# Side-chain replacements in a nanobody against the bacterial toxin RelE

Target, the addiction module toxin RelE: MFTVEYSKPARKALKAMPRNSAKLIFEKIEALAVDPFAANNNVRKLTQHPGYRLRVGDWRVVYLVQEEALLIAVVRIASRGDVYQ

Starting nanobody, numbered sequentially along the chain: EVQLVESGGGLVQPGGSLRLSCAASGFTFSEYFMYWVRQAPGKGLEWVATILRKPSNKYYVDSVKGRFTISRDNAKKSLYLQMNSLRAEDTAVYYCARLRDDGRDTDVEILGSLYRGQGTLVTVSS

Backbone model:
């Protein structure tokens, strides 16, 4: 099972978003941490940055995987649009 | 105010080496993932390397693996890039960067959401 580390921007995003969205994102990231390489239609490999993007509703989670350390580093959590109006 | 000031660029022959430095201020440097990105003449911004809060956790674009080493000194609030075996395609303005976290994040593209310095030019030519 992988350990999850959140970047400063990711932690700030989780604090600023609606509570239900943050809860869902935590649940999906914890599920990802069981096996980040399992087939998952909500995950794609990034082309302009190392790592992967996980889709959670209107949110996108950018993360890195370090297999040797069993570490997932959440780099950024961003919305698809201006959902906080 | 977030400030990132790069230095160490210059003209070097292919196969040569340079060491870039970045002085950071205005934020808690040790808490942020840090980046080197570059922009070649007439090209878009390209990610080069990332270093996490723990300095041993490093990631590189494939084209620089084995040649470049990213490092950080959290006590000195400094980021470094040691560039060895330089090639003509490494010619670019190199930027020290961190992710923005001072507004709404509506963009999924990481390279569009960076604080970066003014850059330091590296020219590799024979």
């Amino acid at each position: 099972m992988f350990t999850v580390e959140y970047s400063k921007p990711a932690r700030k995003a989780l604090k600023a978003m609606p509570r239900n969205s943050a809860k869902l994102i935590f649940e999906k990231i914890e599920a990802l941490a069981v096996d980040p390489f399992a087939a998952n239609n909500n995950v794609r490999k990034l082309t302009q940055h190392p790592g992967y993007r996980l889709r959670v509703g209107d949110w996108r989670v950018v993360y890195l995987v370090q297999e040797e350390a069993l570490l997932i580093a959440v780099v950024r959590i961003a919305s698809r649009g201006d959902v906080y109006q | 105010e977030v400030q990132l000031v790069e230095s160490g660029g210059g003209l070097v022959q292919p196969g040569g080496s340079l060491r870039l430095s970045c002085a950071a201020s205005g934020f808690t440097f040790s808490e942020y993932f840090m980046y080197w990105v570059r922009q070649a003449p007439g090209k878009g911004l390209e990610w080069v390397a990332t270093i996490l809060r723990k300095p041993s956790n490093k990631y590189y674009v494939d084209s620089v693996k084995g040649r470049f080493t990213i490092s950080r000194d959290n006590a000195k609030k400094s980021l470094y890039l040691q560039m060895n075996s330089l090639r003509a395609e490494d010619t670019a303005v190199y930027y020290c960067a961190r992710l923005r976290d001072d507004g709404r994040d509506t963009d999924v593209e990481i390279l569009g959401s960076l604080y970066r310095g003014q850059g330091t030019l590296v020219t590799v030519s024979s």

All structures and changes in binding described here were computed, not measured.

Round 1. R100A/D105L/E109T altered the nanobody's CDR3. D105 lay against target A78 and shared a backbone hydrogen bond with target S79, R100 grazed target P9, and E109 had no stable partner. The variant was predicted to keep about the same affinity, so the starting design remained the current lead. L105 met target R76 and A78 without the hydrogen bond, while A100 and T109 made only marginal contacts. Gains and losses may have cancelled.

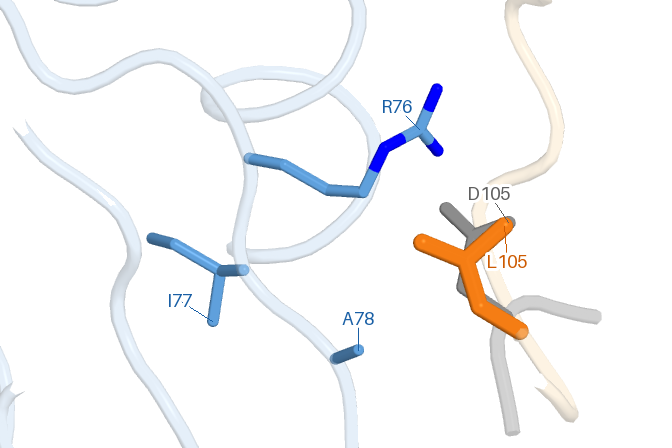
D105L beside target R76, I77 and A78, with the old side chain gray, the new one orange and target residues blue. Each close-up shows one of several predicted models, with close polar atoms joined by dashes; the description keeps to bonds found in a majority of the models.

Round 2. F33W/L99E/I110T changed hydrophobic residues surrounding target V75. F33 in CDR1 also touched target S7 and A73; in CDR3, L99 touched target P9, and I110 target H49, V62 and R76. As a result, predicted affinity decreased. W33 spread across more of the target and E99 formed a salt bridge with target R76, but T110 only brushed target Q48. Tryptophan's bulk or the combined loss of two aliphatic side chains may have outweighed these additions.

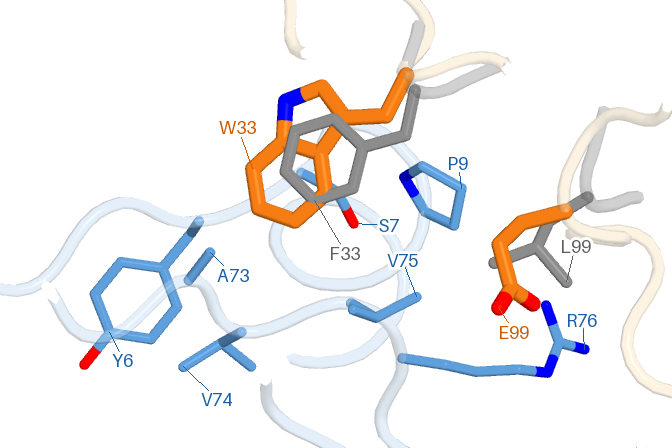
F33W/L99E with target S7, P9, A73, V75 and R76.

Round 3. Y32R/F33L replaced the CDR1 rings resting on target K8 (Y32) and on target S7, A73 and V75 (F33). With both applied, binding was expected to weaken. R32 reached target P9 but put a positive charge near target K8, and L33 retained only target V75. Repulsion and lost ring packing were both plausible causes.

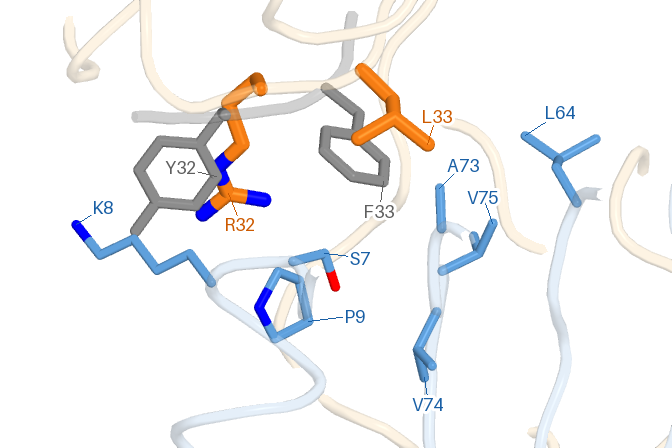
Y32R/F33L with target S7, K8, P9, A73 and V75.

Round 4. T50S/R53Y altered CDR2, where T50 had no lasting contact and R53 formed a salt bridge with target E5 near the like-charged target R11. The variant was dropped as a weaker predicted binder. Y53 hydrogen-bonded to target R11 and the backbone of target K8, and S50 skimmed target L64. These contacts apparently did not compensate for leaving target E5.

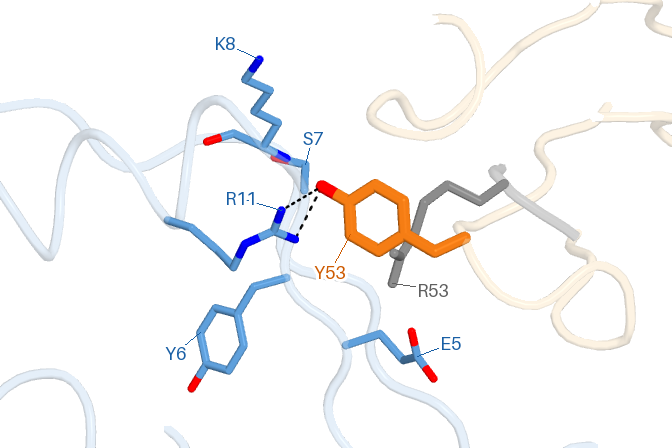
R53Y with target E5, K8 and R11.

Round 5. Y59R replaced a CDR2 tyrosine lying against target strand residues L64 and Q66. The predicted change in binding was negligible, and the current lead stayed. R59 kept target Q66 and exchanged contact with target L64 for a hydrogen bond to the backbone of target V65, seemingly an even trade.

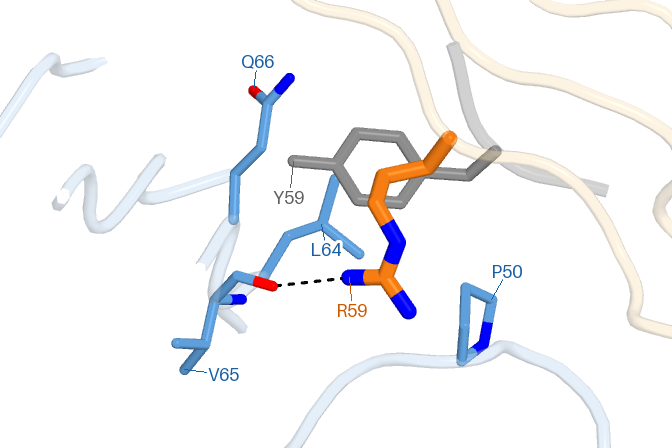
Y59R with target P50, L64, V65 and Q66.

Round 6. D105R/L111F changed two CDR3 residues: D105, which engaged target A78 and S79, and L111, which grazed target Q48. Against the current lead, the computed outcome was flat. R105 made only a faint contact with target D82, while F111 settled against target H49. The new ring contact may have offset what the aspartate had supplied.

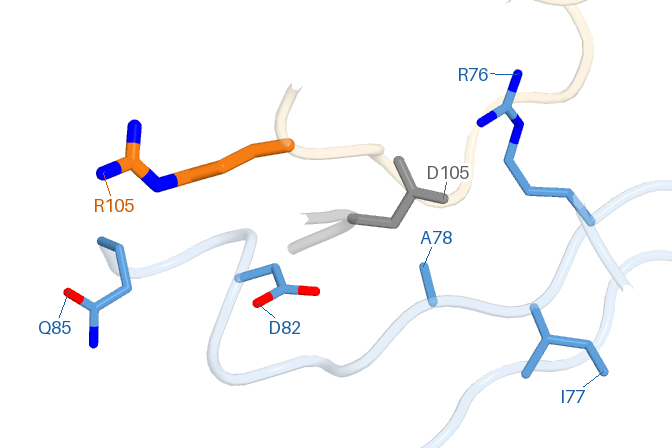
D105R with target R76, A78, D82 and Q85.

Round 7. R53T/L99P replaced the arginine paired with target E5 and the leucine touching target P9 and V75. The variant was predicted to lose affinity. T53 held target E5 through a hydrogen bond instead of a salt bridge, and P99 kept just a glancing contact with target P9. Either loss could have mattered, as could proline's restriction of the CDR3 backbone.

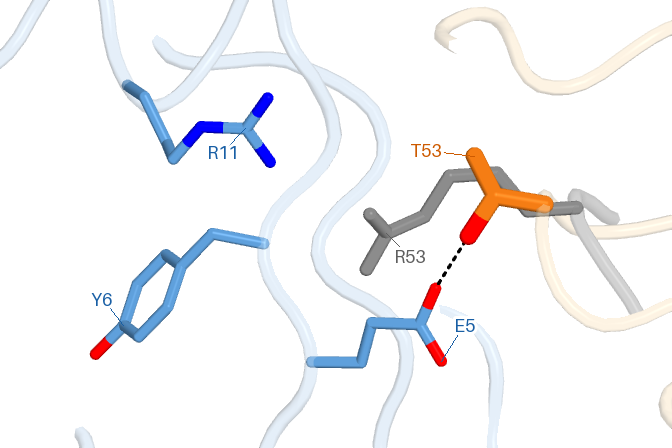
R53T with target E5, Y6 and R11.

Round 8. Y59F removed the hydroxyl from the ring beside target L64 and Q66. Predicted affinity increased as a result, and this variant became the current lead. F59 kept both contacts and added target V65, L71 and A73. Because the replacement was made alone, the gain belonged to it. A hydroxyl is costly to bury without a partner, so its removal probably let the ring settle into this largely nonpolar patch.

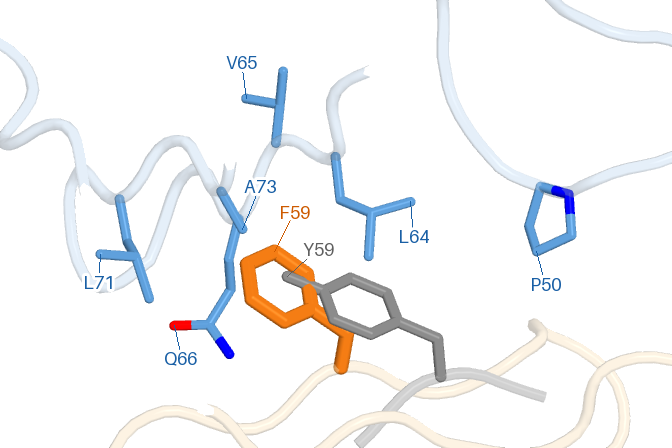
Y59F with target L64, V65, Q66, L71 and A73.

Round 9. F59Y/R104S/I110P changed the ring on that patch, the CDR3 residue R104, which had no regular partner, and I110, which touched target H49, V62 and V75. With these applied, binding was expected to weaken. Y59 lost target L71 and A73, P110 lay against target L46 and H49, and S104 remained free. The restored hydroxyl was a likely contributor, although proline may also have reshaped CDR3.

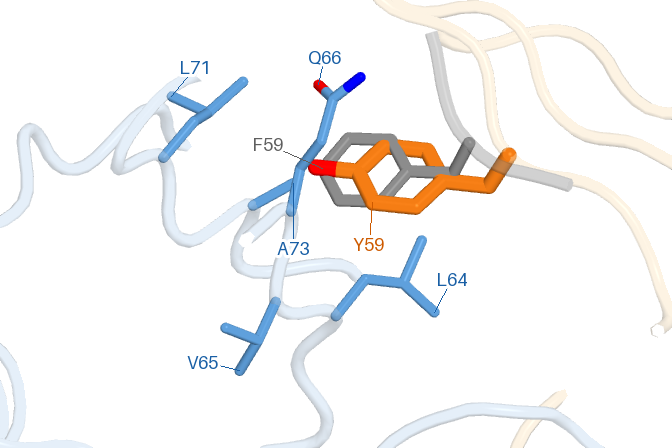
F59Y with target L64, V65, Q66, L71 and A73.

Round 10. F33W/F59Y/S113G altered F33, then against target E5, Y6, S7 and A73; F59, on the patch around target L64; and S113 in CDR3, which brushed target R76. The variant was discarded, with far worse predicted binding. W33 added target V74 and V75, and G113 made a backbone hydrogen bond to target R76. However, binder Y59 and L52 both lost target L71, and binder R53 lost its backbone hydrogen bond to target E5. The larger ring at 33 may have displaced its neighbours, compounding the effect of tyrosine.

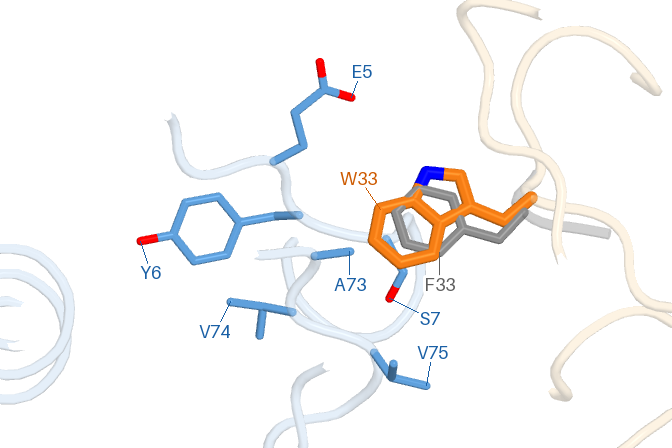
F33W with target E5, Y6, S7, A73, V74 and V75.

Round 11. F33H/R104M replaced the ring spanning target E5, Y6, S7 and A73, along with the unengaged R104. The predicted change in binding was a large decrease. H33 retained only target S7, and binder L52 and R53 lost contacts with target E5, although M104 reached target W59 and Y84. The smaller, more polar histidine probably filled the site poorly, but its effect was not isolated.

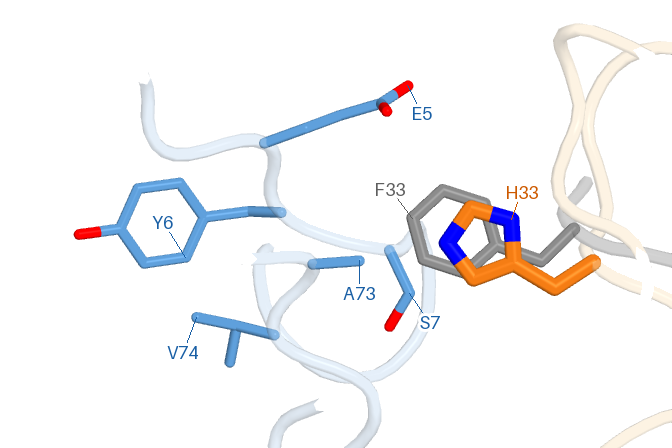
F33H with target E5, Y6, S7, A73 and V74.

Round 12. F33Y/R53L/L111V changed the same ring, the arginine with a backbone hydrogen bond to target E5, and the leucine then resting on target H49. Computed binding was about level with the current lead, which was retained. Y33 hydrogen-bonded to target E5 and touched target S7, A73 and V75. L53 also lay against target E5, while V111 scarcely reached target Q48. Tyrosine seemed to preserve the ring's role, perhaps because its hydroxyl found a partner.

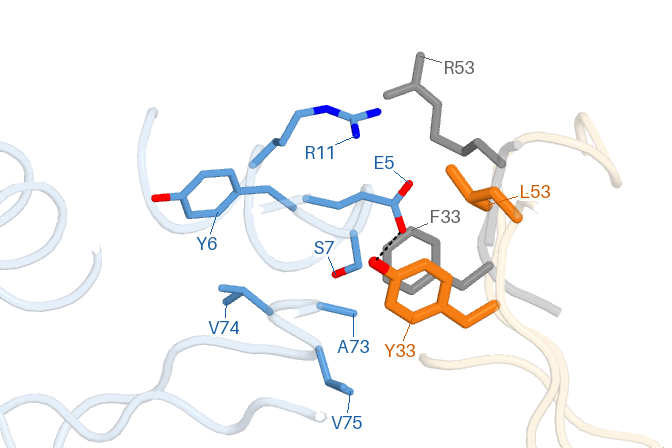
F33Y/R53L with target E5, S7, R11, A73 and V75.

Round 13. F59Y/G103S altered the ring covering target L64, V65, Q66, L71 and A73 and a CDR3 glycine that skimmed target R76. The variant was predicted to lose affinity. Y59 again gave up target L71 and A73, and S103 had no consistent contact. The repeated pattern pointed to the hydroxyl, though reduced loop flexibility could not be excluded.

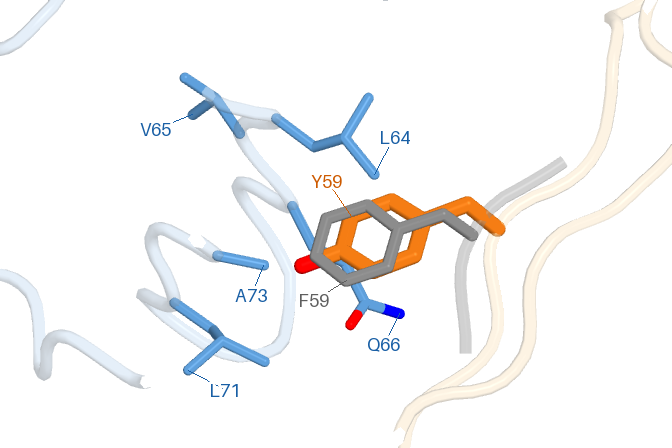
F59Y beside target L64, V65, Q66, L71 and A73.

Round 14. F59M/L99I replaced that ring and the leucine then touching target V75 and R76. Predicted affinity held, and the current lead was unchanged. M59 covered the same target residues as phenylalanine plus I72, while I99 kept target V75. This suggested that the patch favored nonpolar character more than an aromatic ring as such.

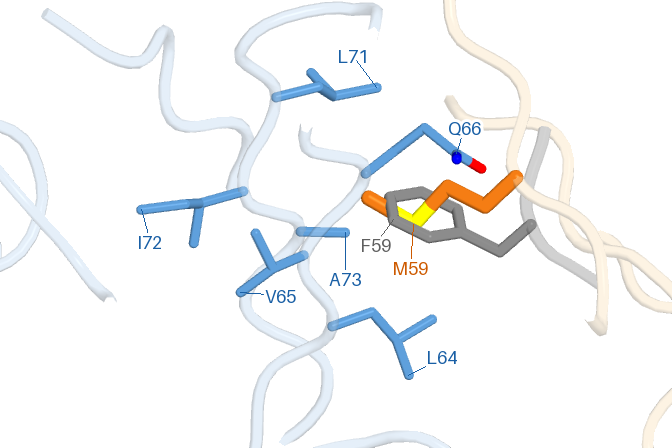
F59M with target L64, V65, Q66, L71, I72 and A73.

Round 15. R100K/R104S/I110T altered CDR3, where R100 lightly touched target P9 and R76, R104 was free, and I110 met target H49, V62 and V75. With these applied, binding was expected to strengthen, and the variant became the current lead. T110 formed a backbone hydrogen bond to target R76, K100 grazed target P9, and S104 stayed unengaged. Binder D101 also gained a salt bridge with target K12. The loop may have found a better arrangement, but no single replacement could be credited: I110T and R104S had each appeared in a variant predicted to be weaker.

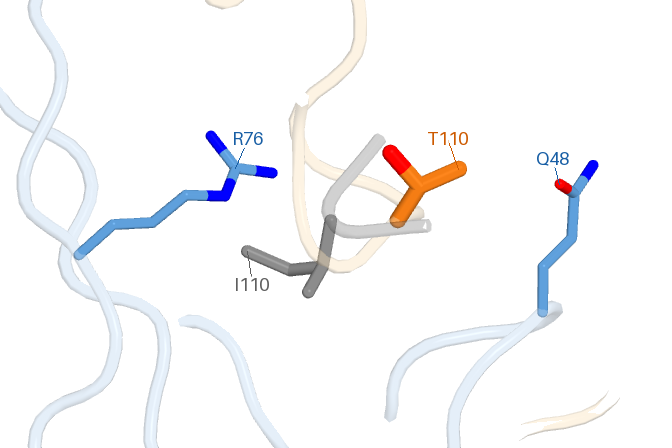
I110T with target Q48 and R76, the old binder superimposed on the new pose.

Round 16. R53P/F59Y changed the CDR2 residues engaging target E5 and the patch around target L64, respectively. The variant was dropped, as it was predicted to bind far worse. P53 had no stable contact, binder F33 and N57 lost interactions with target E5, and Y59 withdrew from target L71 and A73. Proline, which is rigid and lacks a backbone NH, may have disrupted the network around target E5 on top of the cost of tyrosine.

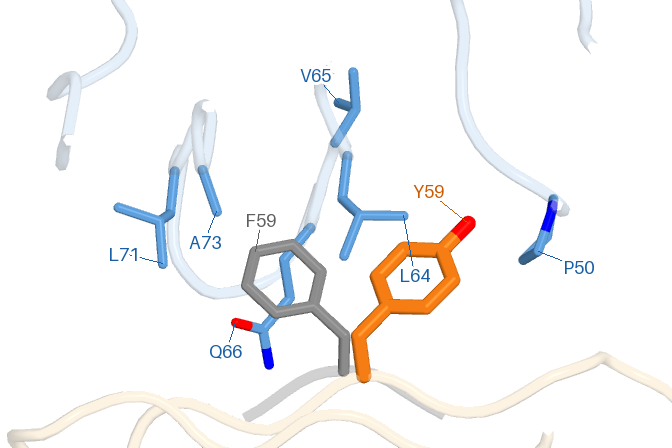
F59Y with target P50, L64, V65, Q66, L71 and A73.

Round 17. L99E/D102E replaced a leucine touching target V75 and a CDR3 aspartate without a regular partner. The predicted change in binding was an increase, making this the current lead. E99 kept target V75, added target P9 and formed a salt bridge with target R76, while the longer E102 reached target Q85. Binder D105 paired with target R60, although binder D101 lost target K12. Glutamate plausibly suited position 99 by offering both methylene packing and a complementary charge. Its salt bridge had also formed in round 2, however, so any benefit appeared to depend on the accompanying residues.

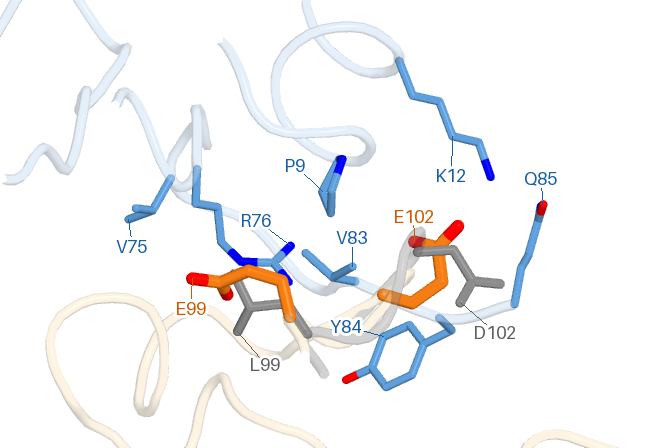
L99E/D102E with target P9, K12, V75, R76 and Q85.

Round 18. L52Q/E99Y changed a CDR2 leucine lying against target E5 and A73 and the glutamate engaging target P9, V75 and R76. Against the current lead, the computed outcome was negative for binding. Q52 kept its neighbours and hydrogen-bonded to the backbone of target I72. Y99 hydrogen-bonded to target H49 and touched target V75 and R76, but could not form the salt bridge. Losing that charge pair, or placing a polar amide by target A73, may have outweighed the new bonds.

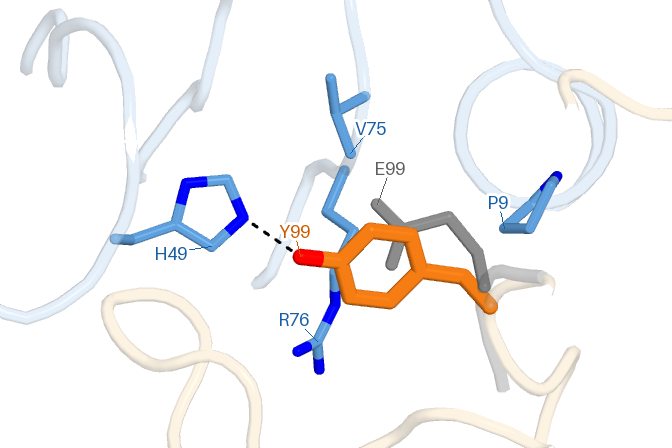
E99Y with target P9, H49, V75 and R76.

The best design came from round 17. It carried Y59F/L99E/R100K/D102E/R104S/I110T and was predicted to bind far better than the start, with a confidently modelled interface.

Final sequence: EVQLVESGGGLVQPGGSLRLSCAASGFTFSEYFMYWVRQAPGKGLEWVATILRKPSNKFYVDSVKGRFTISRDNAKKSLYLQMNSLRAEDTAVYYCAREKDEGSDTDVETLGSLYRGQGTLVTVSS

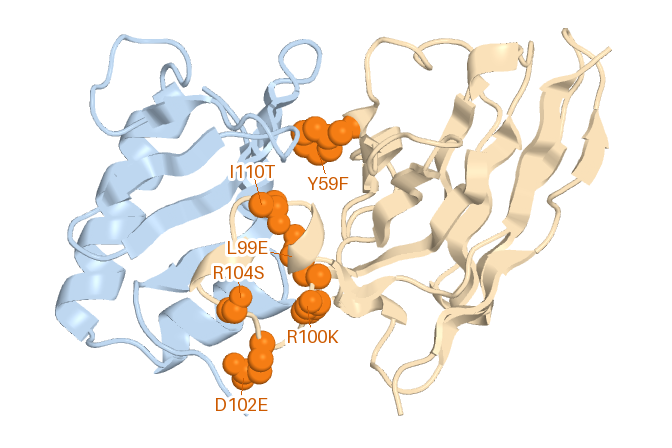
The final complex, with the target pale blue, the binder pale orange and side chains differing from the start as orange spheres.

Overall, the predictions favored nonpolar binder side chains against the strands of RelE. The clearest case was position 59, where phenylalanine reached target L71 and A73; methionine appeared comparable. Position 33 was best served by phenylalanine across target E5, Y6, S7, A73 and V75, with tyrosine tolerated in one combination. Nearby, binder L52, R53 and N57 surrounded target E5, while binder E31 and Y32 held target K8.

In CDR3, the predictions favored acidic and small polar residues, though these were only tested in groups. Binder E99 paired with target R76, binder D105 and E109 with target R60, and binder T110 rested on target Q48. The choices to avoid were tyrosine at 59 and, less certainly because other replacements accompanied them, tryptophan, leucine or histidine at 33 and proline at 53, 99 or 110. Extra contacts alone did not reliably improve predicted binding, particularly when established ones were lost in exchange.